The target was a bacterial lipoyl-binding domain-containing protein.

Target sequence: MQEIRAELSGSVWKVLVSVGDSVERDQEIMILESMKMEIPVVAPAAGTIGSIEVAEGVAVETGDLLAKVAVP

Starting nanobody, numbered sequentially along the chain: EVQLLESGGGLVQPGGSLRLSCAASGRSLSRASMAWFRQAPGKERELVSEIDFKGDTDYADSVKGRFTISRDNSKNTLYLQMNSLKPEDTAVYYCNAGEYGSGVFYDYWGQGTLVTVSS

All structures and binding outcomes described here were computed, and none was measured in an assay.

The first candidate carried the binder replacements Ser33→Ala and Phe105→Ile, which together were predicted to help binding. In CDR1, Ala33 lay against target Lys36, as the serine had. In CDR3, Phe105 had rested on target Met37, whereas Ile105 met target Met35. Either change may have improved the nonpolar fit, but their effects were not separated. This candidate became the incumbent.

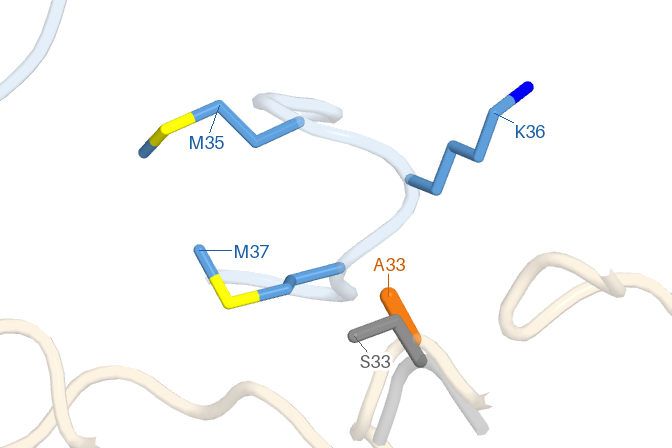
Ser33→Ala, with the old side chain in gray, the new one in orange, and target Met35, Lys36 and Met37 in blue. These views use one predicted model apiece and draw its polar contacts as dashes; the text counts only contacts that most of the models share.

Modeled next were Ala33→Ser and Gly98→Val, and they appeared to impair binding. The restored serine still lay against target Lys36, and Val98 in CDR3, like the glycine, only grazed target Met37. These contacts did not explain the decline, and the incumbent was kept.

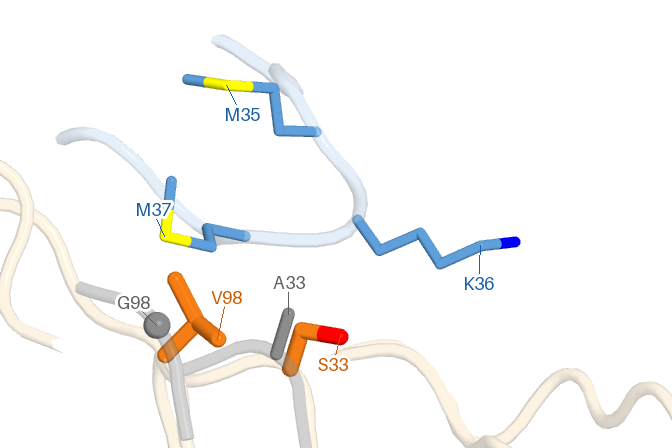
Ala33→Ser and Gly98→Val beside target Met35, Lys36 and Met37.

Under Arg31→His and Gly98→Phe, the predicted interface became much weaker. Arg31 in CDR1 had formed salt bridges with target Glu28 and Glu38 and packed against Glu38 and Pro40. Histidine kept the backbone hydrogen bond and packing with Glu38 and made a further hydrogen bond to it, but lost the salt bridges and the Pro40 contact. Phe98 gained packing against target Met37. A shorter, mostly neutral side chain probably suited the acidic patch poorly, although the bulky phenylalanine may also have contributed. Neither replacement was retained.

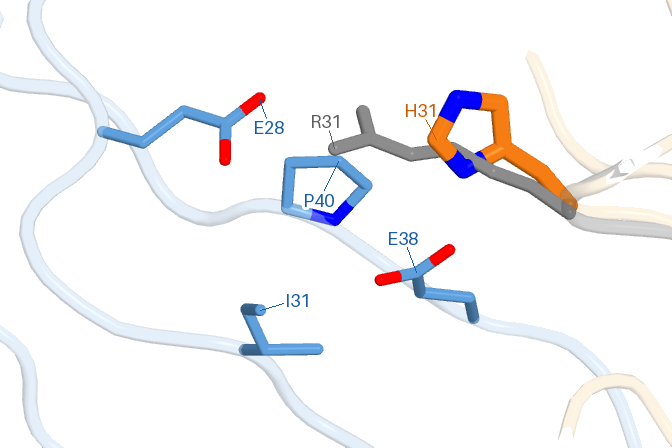
Arg31→His with target Glu28, Ile31, Glu38 and Pro40.

With Phe53→Thr and Tyr100→Phe, the modeled association seemed to deteriorate sharply. In the incumbent, Phe53 of CDR2 sat among target Trp13, Glu33, Lys36, Met37 and Glu38, its backbone hydrogen-bonded to that of Lys36. Tyr100 of CDR3 hydrogen-bonded to target Glu7 and covered Leu8, Met37 and Ile39. The candidate could not be placed reliably on the target and was dropped. Loss of the ring at 53, the hydroxyl at 100, or both was a plausible cause.

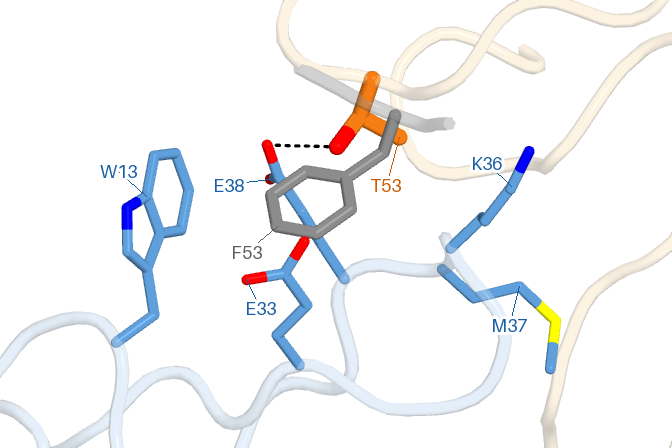
Phe53→Thr among target Trp13, Glu33, Lys36, Met37 and Glu38.

According to the structural model, Phe53→Tyr with Lys54→His greatly decreased binding. Lys54 in CDR2 had lain against target Trp13 and formed a salt bridge with target Glu33. No dependable binding geometry emerged, so the new contacts were unknown. Histidine would largely remove the positive charge, and the tyrosine hydroxyl might have crowded the site occupied by Phe53. The incumbent stood.

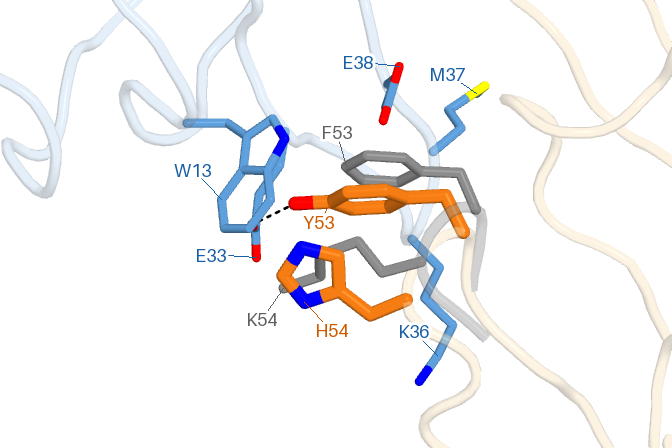
Phe53→Tyr and Lys54→His near target Trp13, Glu33, Lys36, Met37 and Glu38.

The next candidate combined Arg31→Pro and Tyr100→Leu. They were predicted to hurt binding severely and were discarded. The binder's position was uncertain, but proline could supply neither arginine's charge toward target Glu28 and Glu38 nor a backbone amide hydrogen. Leucine, likewise, could not reproduce the tyrosine's hydrogen bond to target Glu7.

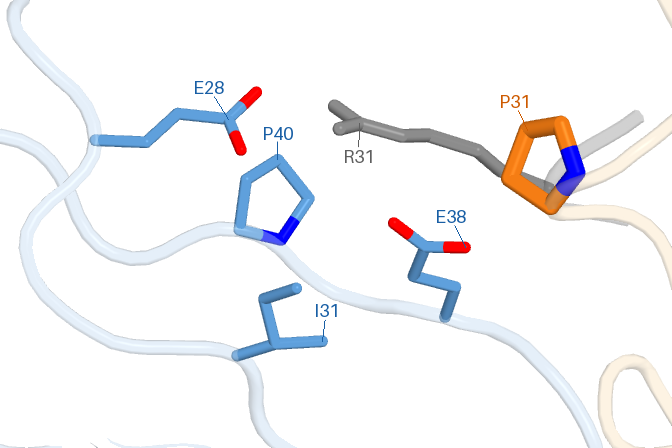
Arg31→Pro beside target Glu28, Ile31, Glu38 and Pro40.

Glu99→Thr was modeled alone, and it appeared to enhance binding. Both side chains at this CDR3 position only brushed target Met37, so direct contacts did not account for the gain. Removing a negative charge may have eased the approach to a site rich in glutamates. Thr99 was carried forward in the new incumbent.

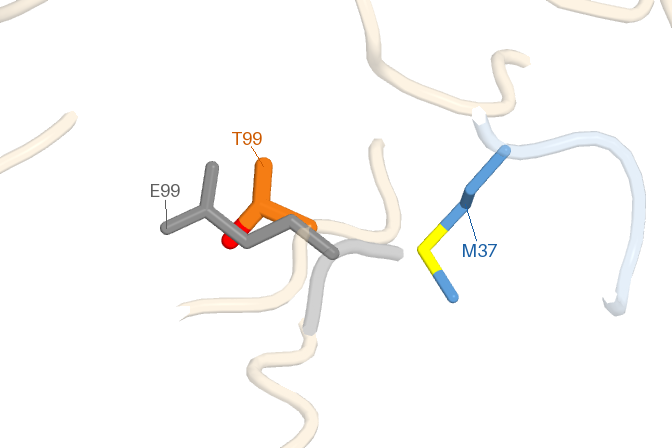
Glu99→Thr with target Met37.

Under Ala33→Thr and Lys54→Leu, the computed interface became far weaker. The complex had no well-defined arrangement, and the incumbent was unchanged. Leucine could not have preserved the salt bridge to target Glu33, and branched threonine may have fitted poorly where alanine met target Lys36. The share of each remained unresolved.

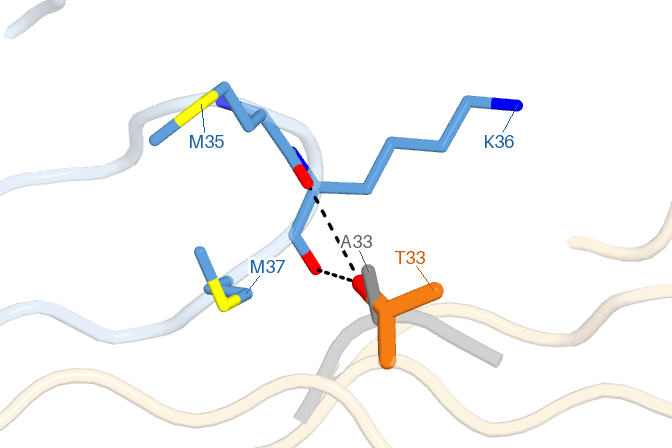
Ala33→Thr near target Met35, Lys36 and Met37.

In the structural model, Asp52→Leu decreased binding by a large margin. Asp52 in CDR2 had packed against target Lys36 while sitting close to the like charge of target Glu33. Leucine removed that apparent repulsion, yet left the binder without a reliable placement and was rejected. This single replacement suggested that a small polar side chain suited the charged surroundings better than a larger hydrophobic one.

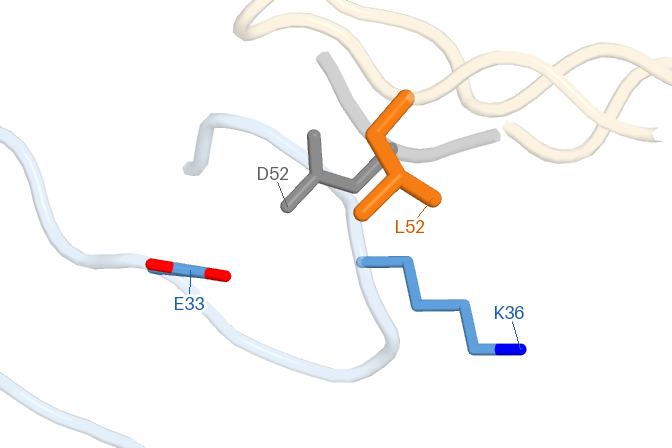
Asp52→Leu with target Glu33 and Lys36.

With Arg31→Tyr and Tyr100→Leu, the predicted association deteriorated greatly. The new contacts could not be assigned with confidence. Tyrosine at 31 offered bulk but no positive charge for target Glu28 and Glu38, and leucine at 100 again lacked a hydroxyl for target Glu7. Either loss could have mattered, and the incumbent remained.

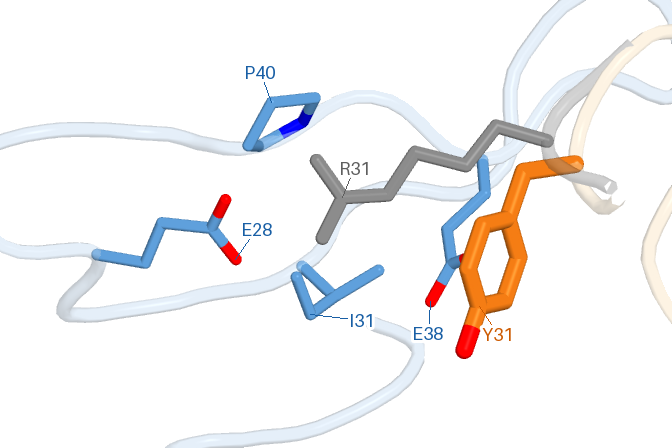
Arg31→Tyr laid onto the earlier design's pose, with target Glu28, Ile31, Glu38 and Pro40.

Another candidate carried Ser30→Lys, which left predicted binding about the same. Serine and lysine at this CDR1 position each made only marginal contact with target Glu38. Unlike neighboring Arg31, the lysine formed no salt bridge, which may explain why its charge brought no clear benefit. Ser30 was kept.

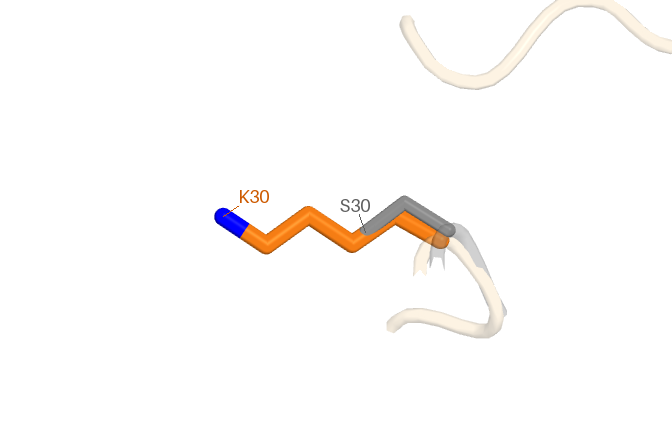
Ser30→Lys, with no target residue close enough to be drawn.

When Ser30→Pro and Gly103→Leu were modeled together, they appeared to impair binding severely. Ser30 had only skimmed target Glu38, as Gly103 in CDR3 had target Glu7, so lost contacts offered little explanation for the absence of a credible bound arrangement. Introducing a rigid proline or removing a flexible glycine may have distorted the loops. Neither replacement was adopted.

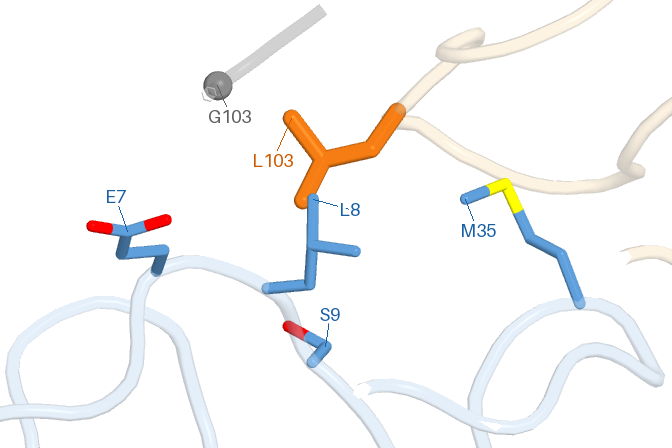
Gly103→Leu laid onto the earlier design's pose, with target Glu7, Leu8, Ser9 and Met35.

Under Met34→Leu and Gly98→Leu, the predicted interface became stronger. Position 34 in CDR1 made no persistent target contact before or after, whereas Leu98 settled against target Met37, which glycine had scarcely reached. Added hydrophobic packing was a plausible cause, although an indirect effect of Leu34 could not be excluded. Valine had not made this contact, and phenylalanine had made it in a much poorer candidate that also lacked Arg31. Both leucines entered the incumbent.

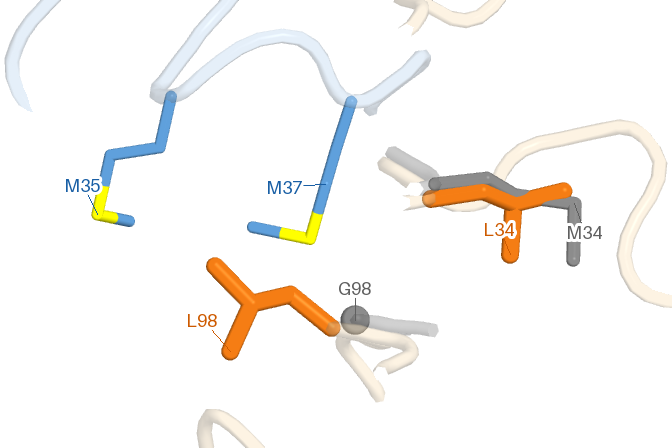
Gly98→Leu and Met34→Leu with target Met35 and Met37.

With Glu50→Ser and Lys54→Glu, the computed association seemed to deteriorate. In CDR2, serine gave up most of the contact that Glu50 had made with target Lys36. Glu54 still lay against target Trp13, but the charge reversal removed the salt bridge to target Glu33. Binder Asp58 regained a salt bridge with target Lys36 that had been present in the starting design, apparently without offsetting these losses. The candidate was set aside.

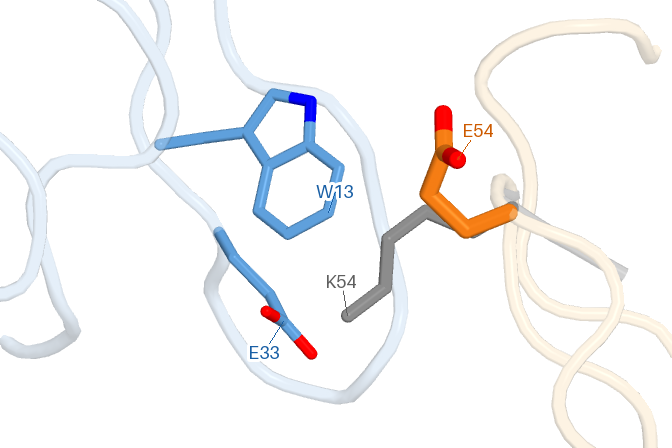
Lys54→Glu beside target Trp13 and Glu33.

According to the model, Asp52→Asn with Tyr100→Asn decreased binding. Asn52 stayed against target Lys36 without placing a like charge near target Glu33. Asn100 still contacted target Leu8, Met37 and Ile39 but lost the hydrogen bond to Glu7, which instead bonded to the backbone of binder Gly103. A small polar amide probably covered that hydrophobic patch less well than an aromatic ring, though the charge of Asp52 might also have been useful near Lys36. The incumbent was retained.

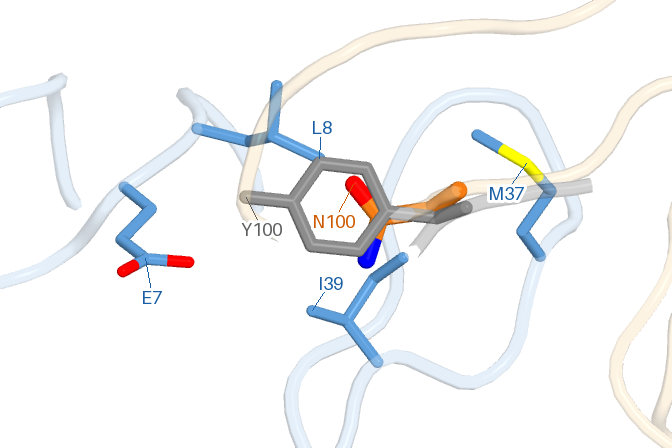
Tyr100→Asn with target Glu7, Leu8, Met37 and Ile39.

A further candidate paired Arg31→Lys with Phe53→Ile. These replacements were predicted to hurt binding greatly and were not kept. No trustworthy bound structure was obtained, even though positive charge and hydrophobicity were conserved. Lysine may have been unable to span target Glu28 and Glu38 as arginine's broad guanidinium group had, and isoleucine may have been a poor substitute for a flat ring beside target Trp13 and Met37.

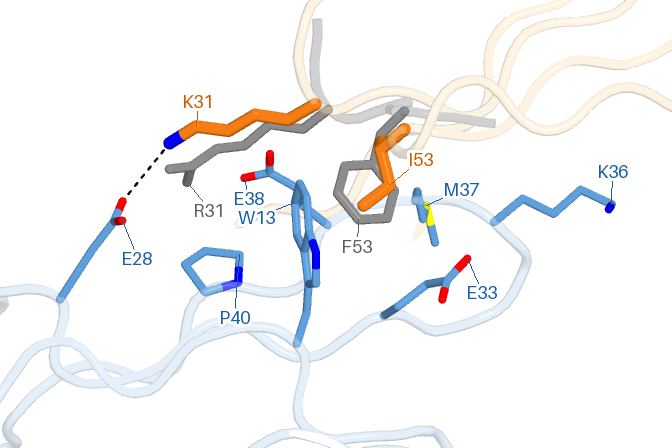
Phe53→Ile and Arg31→Lys with target Trp13, Glu28, Glu33, Lys36, Met37, Glu38 and Pro40.

The best design overall carried Ser33→Ala, Met34→Leu, Gly98→Leu, Glu99→Thr and Phe105→Ile. It was predicted to bind far better than the starting nanobody, and its interface was modeled with confidence.

Final sequence: EVQLLESGGGLVQPGGSLRLSCAASGRSLSRAALAWFRQAPGKERELVSEIDFKGDTDYADSVKGRFTISRDNSKNTLYLQMNSLKPEDTAVYYCNALTYGSGVIYDYWGQGTLVTVSS

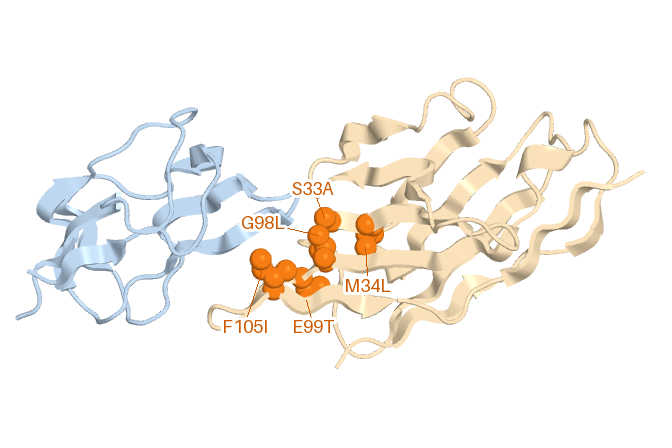
The final complex, with the target in pale blue, the binder in pale orange, and side chains that differ from the start as orange spheres.

Overall, the predictions favored an interface carried by binder Arg31, Phe53, Lys54 and Tyr100. Arginine at 31 paired with target Glu28 and Glu38, and lysine at 54 with target Glu33. Phenylalanine at 53 filled the surface around target Trp13 and Met37, while tyrosine at 100 covered target Leu8, Met37 and Ile39 and bonded to Glu7. Backbone hydrogen bonds from positions 31 and 53 tied the binder to target Glu38 and Lys36. These binder residues were only ever replaced alongside another change, so their individual importance was inferred.

Around that core, the favored binder presented small Ala33 and polar Glu50 and Asp52 to target Lys36, and aliphatic Leu98 and Ile105 to target Met37 and Met35, respectively. Neutral threonine at 99 was the only gain isolated by a single replacement. The predictions argued directly against leucine at 52 and, through paired replacements, against removing the positive charges at 31 and 54, altering the aromatic side chains at 53 and 100, or combining proline at 30 with leucine at 103.